Nanobody substitutions at the sheet face of a BrnT family toxin

The surface that the nanobody covered on its target, a BrnT family toxin, was built mostly from beta strands, with loops and helical segments around the rim. Aliphatic and aromatic side chains lay among glutamates, so the site offered both nonpolar packing and hydrogen bonding. All structures and outcomes described here were computed, making them predictions of binding rather than measurements.

Target sequence: MEITFDPAKDAKNIRERGLSFTRVAEIDFNTALVLEDKRKEHGETRYVALCYLDARLHVLCFTETERGIRVISLRKANAWEARRHGKSQTID

Starting nanobody, numbered sequentially along the chain: EVQLVESGGGLVQPGGSLRLSCAASGFTFDESLMSWVRQAPGKGLEWVATILASGRIKYYVDSVKGRFTISRDNAKKSLYLQMNSLRAEDTAVYYCARGGGIGGNPDNADYFDHRGQGTLVTVSS

Predicted starting complex, target first:
Amino acid sequence: MEITFDPAKDAKNIRERGLSFTRVAEIDFNTALVLEDKRKEHGETRYVALCYLDARLHVLCFTETERGIRVISLRKANAWEARRHGKSQTID
Amino acid sequence: EVQLVESGGGLVQPGGSLRLSCAASGFTFDESLMSWVRQAPGKGLEWVATILASGRIKYYVDSVKGRFTISRDNAKKSLYLQMNSLRAEDTAVYYCARGGGIGGNPDNADYFDHRGQGTLVTVSS
């Protein structure tokens, strides 16, 4: 599965969150909760995944490409998101 | 009007195989995340598998991994579940559903907003 992203958005996410989009390659999507992102209408379908990195729950927004996915955003989940979906998280 | 019609259920021996089909209409199938959910007799709904719109990315509940394969044909607006190495605990009514949260509650409309009438799979000696 190929993982692509906008390098400028990745650089911003590293600066602001310490979190590279390259970390998406570490996600086991078989353990992720994946939902359609119905908040916006686009010419493409977007997905939101609740997934673990380093035993810490994260929120990944992505879309499908011909060879894999394109990462739109990646951040740590907040406590409300963890509770809403019945997920535990490790607090740092 | 959204319609999902399942077929292919039946009686099968343990270790056997079945292929379920779901015919979809009334929505843009090739933009929709699709799932199979099931309900064993006297039990609640259980999520089984989810497939993203392109058909390339697939997810399974742990109890069916390596035995079941979800697939789709977007040109035919059809969803499939190939079930191999069937066990007695796989006995259930299987539903085709629009939407999908892996491990999400199938009764939660945030995860699944439509499902068909179901097709019965019975695994018995």
């Amino acid at each position: 599965m190929e993982i692509t992203f906008d390098p400028a958005k990745d650089a911003k996410n590293i600066r602001e969150r310490g979190l590279s989009f390259t970390r998406v390659a570490e996600i086991d999507f078989n353990t992720a909760l994946v939902l359609e992102d119905k908040r916006k209408e686009h010419g493409e379908t977007r997905y939101v995944a609740l997934c673990y990195l380093d035993a810490r729950l994260h929120v990944l927004c992505f879309t499908e490409t011909e060879r894999g996915i394109r990462v739109i955003s990646l951040r740590k989940a907040n406590a409300w998101e963890a509770r809403r979906h019945g997920k535990s998280q490790t607090i740092d | 009007e959204v319609q999902l019609v399942e077929s292919g259920g039946g009686l099968v021996q343990p270790g056997g195989s079945l292929r379920l089909s779901c015919a979809a209409s009334g929505f843009t199938f090739d933009e929709s995340l699709m799932s199979w959910v099931r309900q064993a007799p006297g039990k609640g709904l259980e999520w089984v598998a989810t497939i993203l719109a392109s058909g390339r990315i697939k997810y399974y509940v742990d109890s069916v991994k390596g035995r079941f394969t979800i697939s789709r044909d977007n040109a035919k607006k059809s969803l499939y579940l190939q079930m191999n190495s069937l066990r007695a605990e796989d006995t259930a009514v299987y539903y085709c559903a629009r939407g999908g949260g892996i491990g999400g509650n199938p009764d939660n409309a945030d995860y699944f907003d439509h499902r068909g009438q179901g097709t019965l799979v019975t695994v018995s000696s």

In the starting model, the binder's CDR2 lay over target Tyr47, Phe62 and Glu64, while Leu33 of CDR1 rested against target Glu36 and Tyr47. CDR3 reached across target Val34 and Leu35 toward the helix carrying Arg84 and His85. Each mutant was made from the best design so far, called the baseline, and compared with it.

The first mutant, Asp110Ser, left predicted binding essentially unchanged. The CDR3 aspartate had formed a salt bridge with target Arg84, whereas serine only grazed target Leu35, and binder Leu33 picked up packing on target Val34. The salt bridge apparently contributed little, or its loss was offset. The starting design remained the baseline.

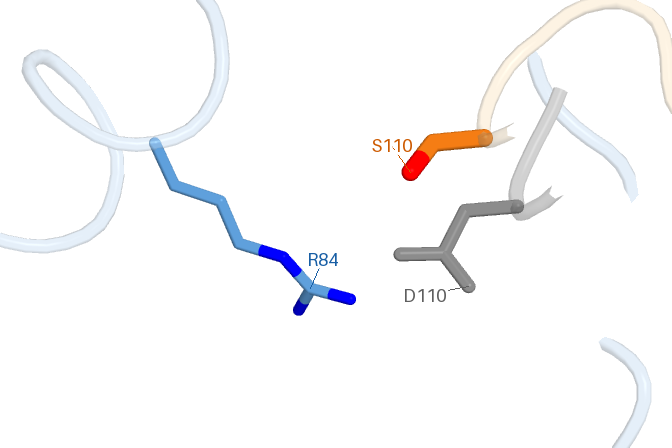
Asp110Ser beside target Arg84, with the old side chain in gray, the new one in orange and the target in blue. Each close-up shows one of several predicted models, with close polar atoms joined by dashes; a bond that most other predictions lack is treated as absent in the text.

Leu52Phe + Ile57Val reduced predicted binding. In CDR2, Leu52 had packed against target Tyr47, Phe62 and Glu64, and Ile57 against target Met1 and Glu64. One side chain grew as the other shrank, but the mutant could not be placed reliably on the target, and neither substitution could be singled out.

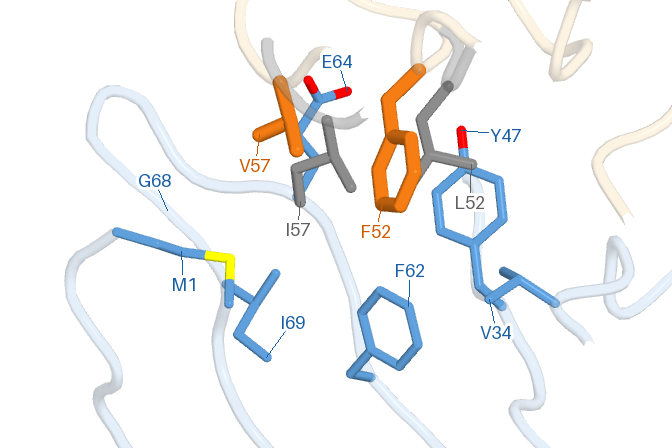
Leu52Phe + Ile57Val among target Met1, Tyr47, Phe62 and Glu64.

Leu52Asp + Arg56His gave a large predicted loss. Binder Arg56 had hydrogen bonded to the backbone of target Thr65 and Glu66 and leaned on Glu66. No dependable model of the new contacts emerged. Putting a carboxylate where leucine had met aromatic rings was a plausible cost, although the histidine may have contributed.

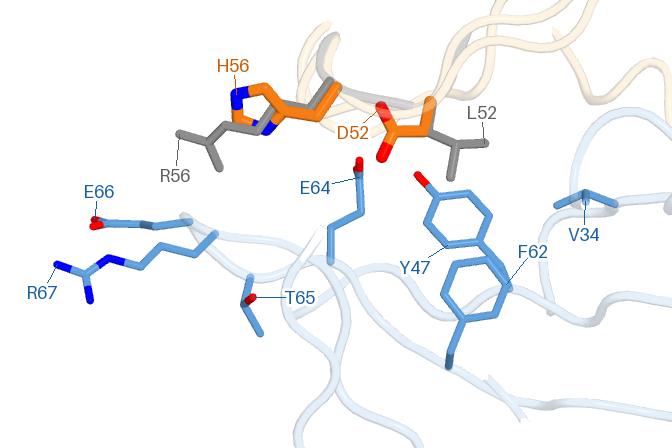
Leu52Asp + Arg56His laid onto the baseline pose, near target Tyr47, Phe62, Thr65 and Glu66.

Leu52Arg + Gly101Thr was expected to be a weaker binder, and its position on the target was uncertain. Arginine brought a long, charged chain to leucine's largely nonpolar seat, while threonine added bulk where the CDR3 glycine had skimmed target Leu33, Val34 and Leu35. Either could have disturbed the fit.

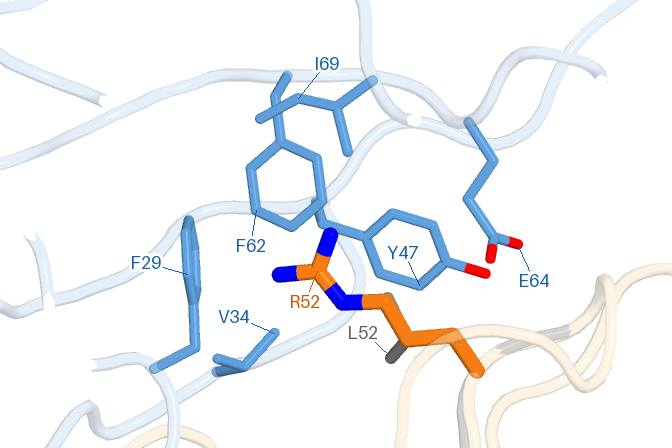
Leu52Arg superimposed on the baseline pose, with target Val34, Tyr47, Phe62 and Glu64.

With Gly101Trp + Ile102Trp, predicted binding fell. Binder Ile102 had rested on target Val34, and Gly101 had lain just within reach of the same strand. Adjacent indole rings may have been more than this part of CDR3 could accommodate, but the modelled complex was too uncertain to show it.

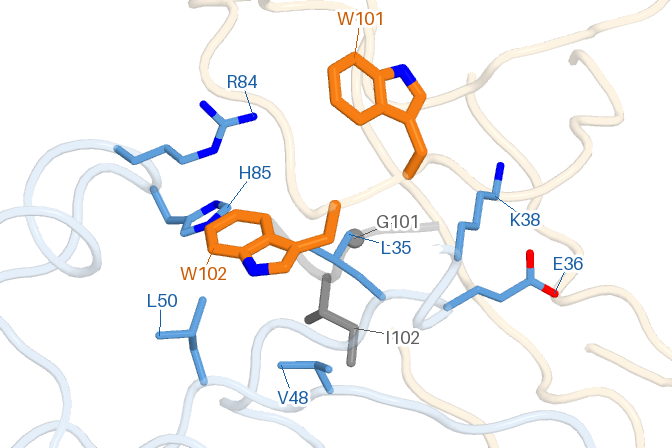
Gly101Trp + Ile102Trp overlaid on the baseline pose, with target Leu35, Glu36, Lys38, Arg84 and His85.

Leu52Ile sharply reduced predicted binding. Isoleucine matches leucine in size and nonpolar character but branches closer to the backbone. Although the new contacts could not be established, this single substitution suggested that the surface formed by target Tyr47, Phe62 and Glu64 was selective for side chain shape.

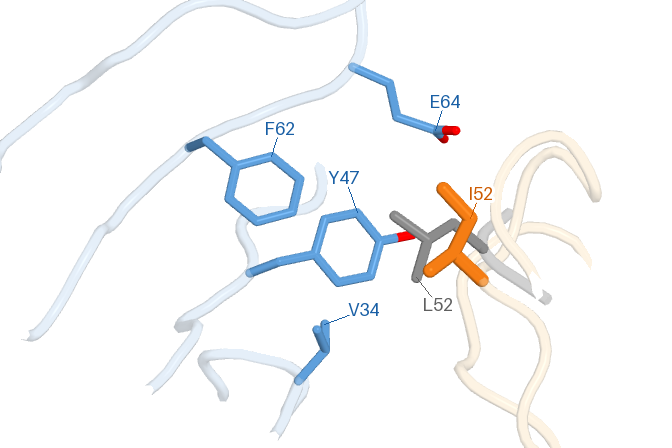
Leu52Ile next to target Val34, Tyr47, Phe62 and Glu64.

Tyr111Trp was expected to hurt. The CDR3 tyrosine had packed against target Leu35 and His85 and hydrogen bonded to the histidine. Tryptophan is larger and lacks the hydroxyl, so it may have been unable to do both jobs, though no trustworthy placement was available to confirm this.

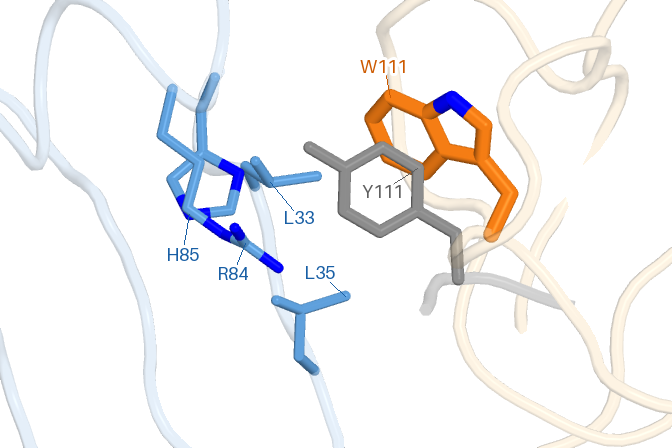
Tyr111Trp set onto the baseline pose, with target Leu33, Leu35, Arg84 and His85.

Ser54Tyr made no appreciable difference to predicted binding. The binder kept the backbone hydrogen bond from this position to target Glu64 and lost the one from the serine hydroxyl. The tyrosine lay along target Glu64, Thr65 and Glu66 and hydrogen bonded to Glu66, while the backbone of binder Gly55, Arg56 and Ile57 also engaged Glu64. The richer network brought no evident benefit, and serine stayed.

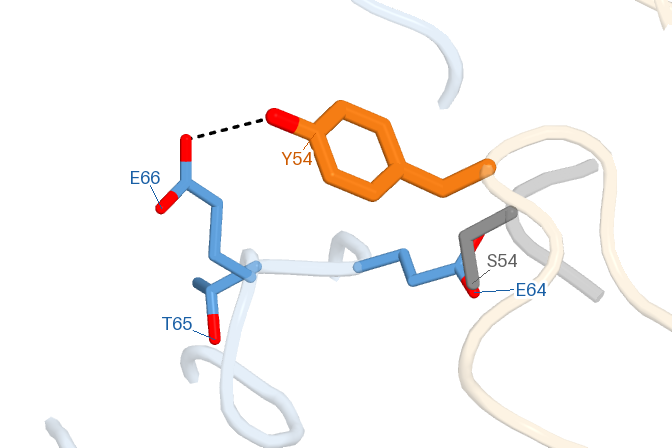
Ser54Tyr alongside target Glu64, Thr65 and Glu66.

Ser32Glu + Tyr59Met produced a predicted loss. Binder Ser32 had only brushed target Glu36, and Tyr59 had packed on target Phe29 and Val34. Repulsion between glutamates and the loss of the aromatic ring were both possible causes, which the poorly defined complex could not distinguish.

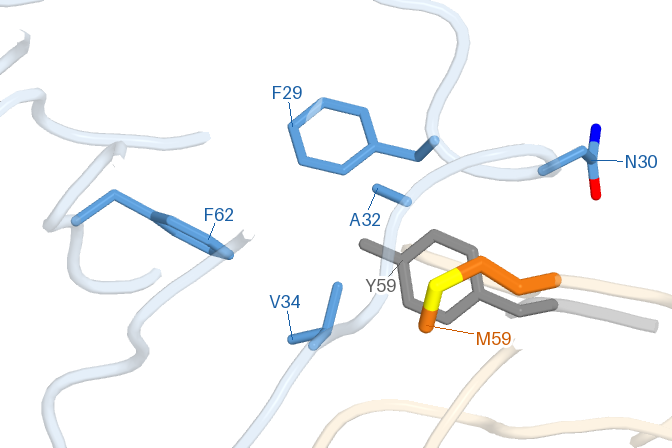
Tyr59Met with target Phe29, Asn30, Ala32, Val34 and Phe62.

Ile102Gly improved predicted binding and was carried forward. The isoleucine's packing on target Val34 disappeared, but binder Gly102 and Gly103 now formed main chain hydrogen bonds with the backbone of target Ala32. Binder Leu33 gained contact with Val34, and the backbone of framework Tyr60 bonded to target Asn30. Removing the side chain probably let CDR3 settle more comfortably against the target.

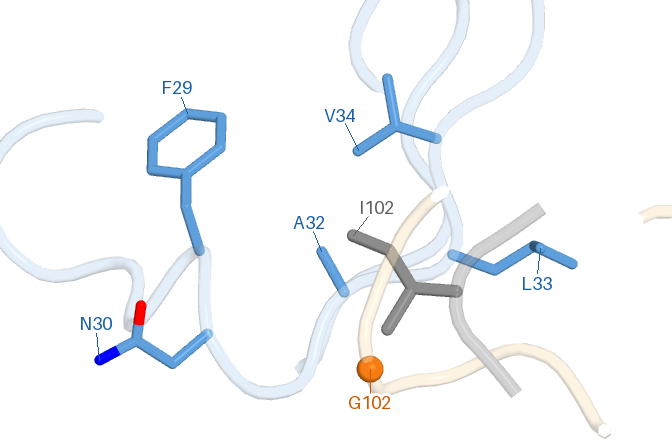
Ile102Gly near target Asn30, Ala32, Leu33 and Val34.

On this new baseline, Arg56Ser was predicted to be about neutral. Arginine had been resting on target Glu66; serine instead hydrogen bonded to target Glu64 through both backbone and side chain, and to the backbone of Thr65. The backbone of binder Ala53 also reached Glu64, and Ile57 met target Ile69. The exchange seemed an even one and was not adopted.

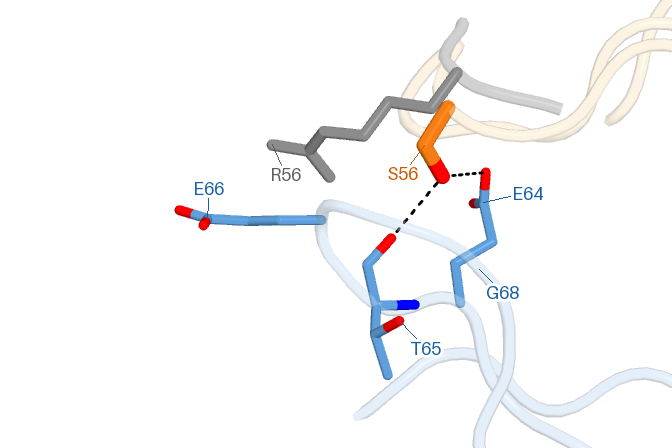
Arg56Ser with target Glu64, Thr65, Glu66 and Gly68.

Predicted binding declined with Leu33Phe + Gly101Ser. The phenylalanine kept leucine's packing on target Val34, Glu36 and Tyr47 and added Leu35, but lost the backbone hydrogen bond to Glu36. The serine bonded to the backbone of target Ala32 and Val34 and packed on target Leu33 and Val34, while binder Gly102 lost its bond to Ala32. The larger side chains may have displaced the loops, though their separate effects were unknown.

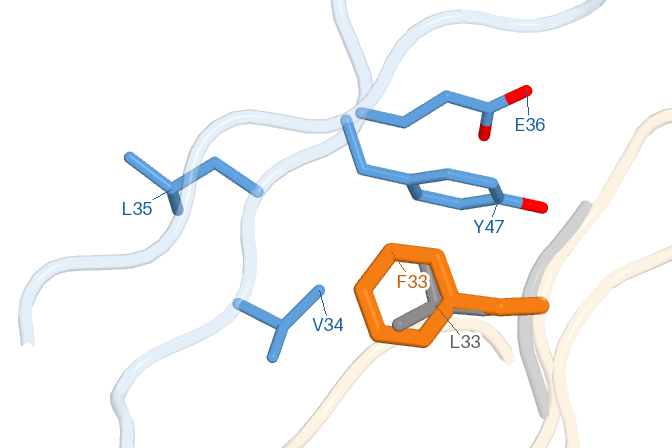
Leu33Phe against target Val34, Leu35, Glu36 and Tyr47.

Tyr59Gln brought a predicted gain and joined Ile102Gly in the baseline. The tyrosine had by then been packing on target Phe29 and Asn30. Glutamine hydrogen bonded to the backbone of target Phe29 and Ala32 and packed on Val34. Its amide, which can both donate and accept hydrogen bonds, probably suited this exposed main chain better than a ring did. Binder Leu33 shifted from target Val34 to Leu35, and the gain came even though Gly102 and Gly103 gave up their bonds to target Ala32.

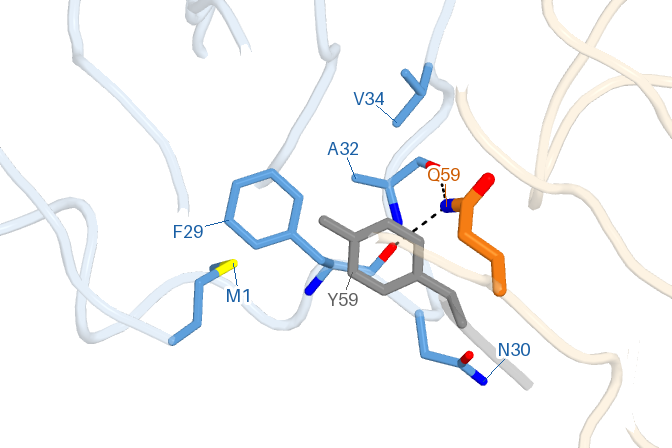
Tyr59Gln among target Phe29, Asn30, Ala32 and Val34.

Gly102Gln was expected to weaken binding. Glycine had made only glancing contact with target Thr31, Ala32 and Leu33, whereas glutamine packed on Thr31, and binder Leu52 gained contact with target Val34. These contacts did not explain the loss; the loop may have depended on glycine's conformational freedom.

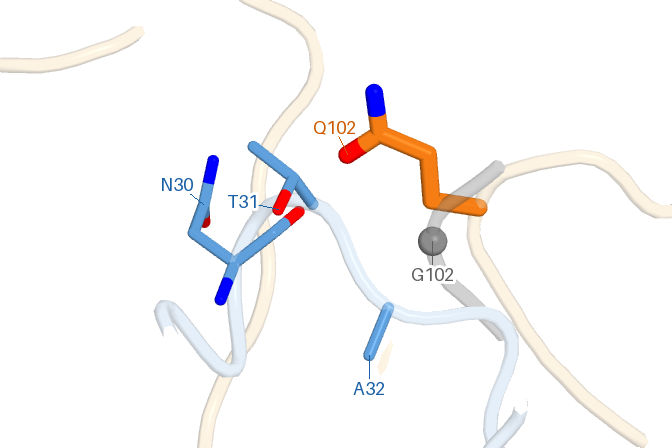
Gly102Gln beside target Asn30, Thr31 and Ala32.

Ser32Ala + Ala53Glu greatly reduced predicted binding. At binder position 32, alanine scarcely reached target Glu36, just like serine. Glu53 kept the backbone hydrogen bond to target Tyr47, packed on Thr45 and Tyr47 and bonded to Thr45, but its carboxylate sat close to that of target Glu36. Charge repulsion was the likeliest explanation, although the substitutions were not tested separately.

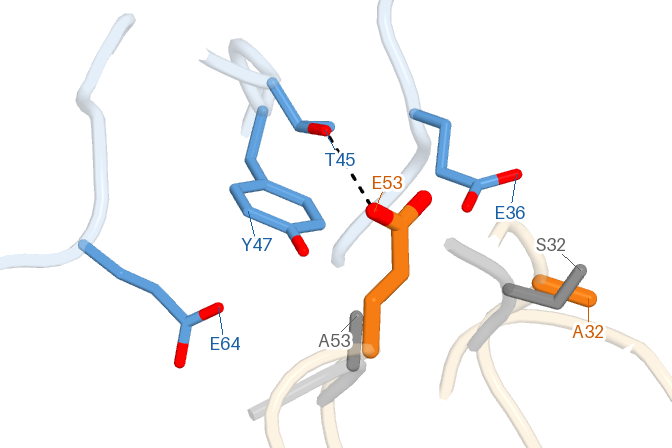
Ser32Ala + Ala53Glu with target Glu36, Thr45, Tyr47 and Glu64.

Leu52Phe, this time alone, was expected to be a much weaker binder. The ring retained contact with target Tyr47, Phe62 and Glu64 and added Val34, which binder Leu33 also regained. Nothing in those contacts accounted for so large a loss. Together with the isoleucine result, it pointed to a preference for leucine's particular shape.

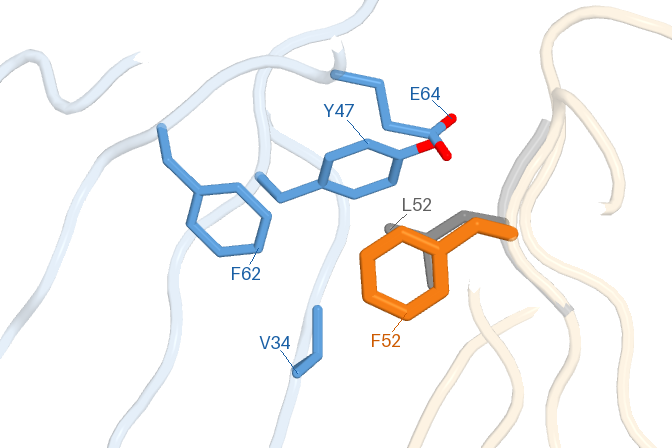
Leu52Phe amid target Val34, Tyr47, Phe62 and Glu64.

Ser54Lys left predicted binding about where it was, and the baseline stood. Lysine kept the backbone hydrogen bond to target Glu64 and replaced the hydroxyl's bond with packing, without forming a salt bridge. The backbone of binder Gly55 and Arg56 gained bonds to Glu64, Arg56 lost its bond to target Thr65, and binder Leu33 touched target Val34 again. As with tyrosine, position 54 appeared tolerant.

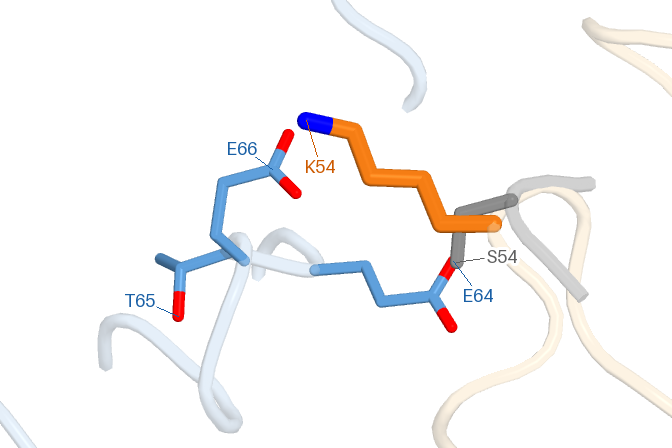
Ser54Lys next to target Glu64, Thr65 and Glu66.

Ser54Leu + Arg56Ser was expected to help, and both substitutions entered the baseline. Leu54 traded the hydroxyl's bond for packing on target Glu64 and kept the backbone bond. Ser56 gave up arginine's contacts with target Thr65 and Glu66, bonded to Glu64 through backbone and hydroxyl, and packed on Glu64 and Gly68. The backbone of binder Gly55 joined in around Glu64, and Ile57 gained packing on target Phe29 and Phe62. Arg56Ser had been neutral on an earlier baseline and Ser54Leu was never tried alone, so the credit went to the pair, which perhaps fitted the turn more closely around the glutamate.

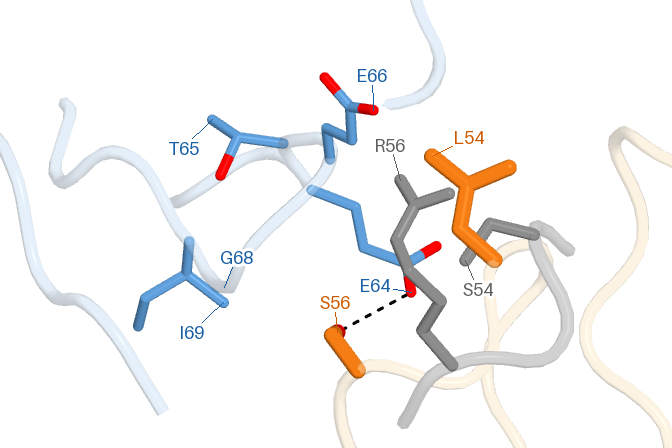
Ser54Leu + Arg56Ser with target Glu64, Thr65, Glu66, Gly68 and Ile69.

Gly102Ile, a return to the starting residue, resulted in a predicted loss, so glycine was retained. Where glycine had lightly brushed target Ala32 and Leu33, isoleucine packed on target Thr31 without recovering its original contact with Val34. Binder Leu33 also lost its packing on target Leu35. A side chain here again seemed to interfere with how the loop sat.

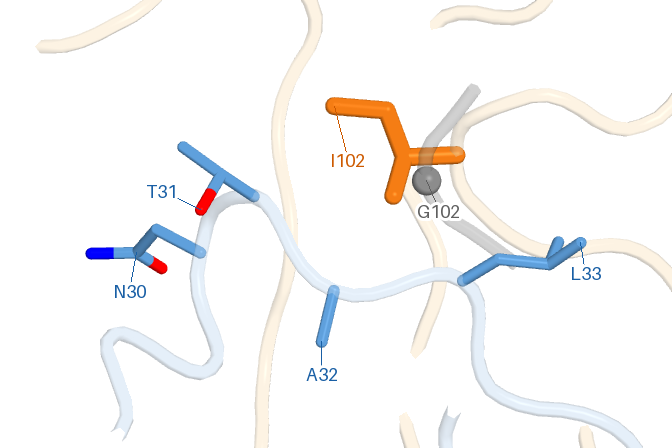
Gly102Ile near target Asn30, Thr31, Ala32 and Leu33.

The best design overall carried Ser54Leu + Arg56Ser + Tyr59Gln + Ile102Gly. Its predicted binding was greatly improved over the start, and its interface was modelled with confidence.

Final sequence: EVQLVESGGGLVQPGGSLRLSCAASGFTFDESLMSWVRQAPGKGLEWVATILALGSIKQYVDSVKGRFTISRDNAKKSLYLQMNSLRAEDTAVYYCARGGGGGGNPDNADYFDHRGQGTLVTVSS

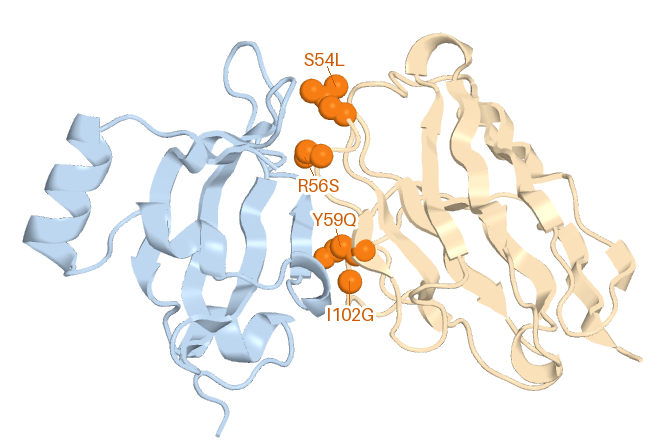
The whole final complex, with the target in pale blue, the binder in pale orange and the side chains that differ from the start as orange spheres.

Taken together, the predictions favored an interface carried largely by CDR2. They preferred leucine at binder position 52, against target Tyr47 and Phe62, followed by a turn from 53 to 56 that offered its backbone to target Glu64. Position 54 accepted varied side chains, and the best combination paired leucine there with serine at 56. Binder Ile57 supplied nonpolar packing on target Met1, Phe29 and Phe62, and glutamine at 59 met the backbone of target Phe29 and Ala32. Outside CDR2, the favored design kept Leu33 across the target's strands and Tyr111 against target Leu35 and His85, with glycine at 102. The salt bridge from binder Asp110 appeared dispensable.

The predictions disfavored every replacement tried for binder Leu52, even isoleucine, along with tryptophan at 111 and isoleucine or glutamine at 102. On the weaker evidence of paired substitutions, they also argued against an acidic residue at 53 near target Glu36, an aromatic ring at 33 and added bulk at 101. Extra contacts alone were a poor guide to predicted binding, which was best served by closely fitting nonpolar side chains, compact loops and hydrogen bonds to the target's exposed backbone and Glu64.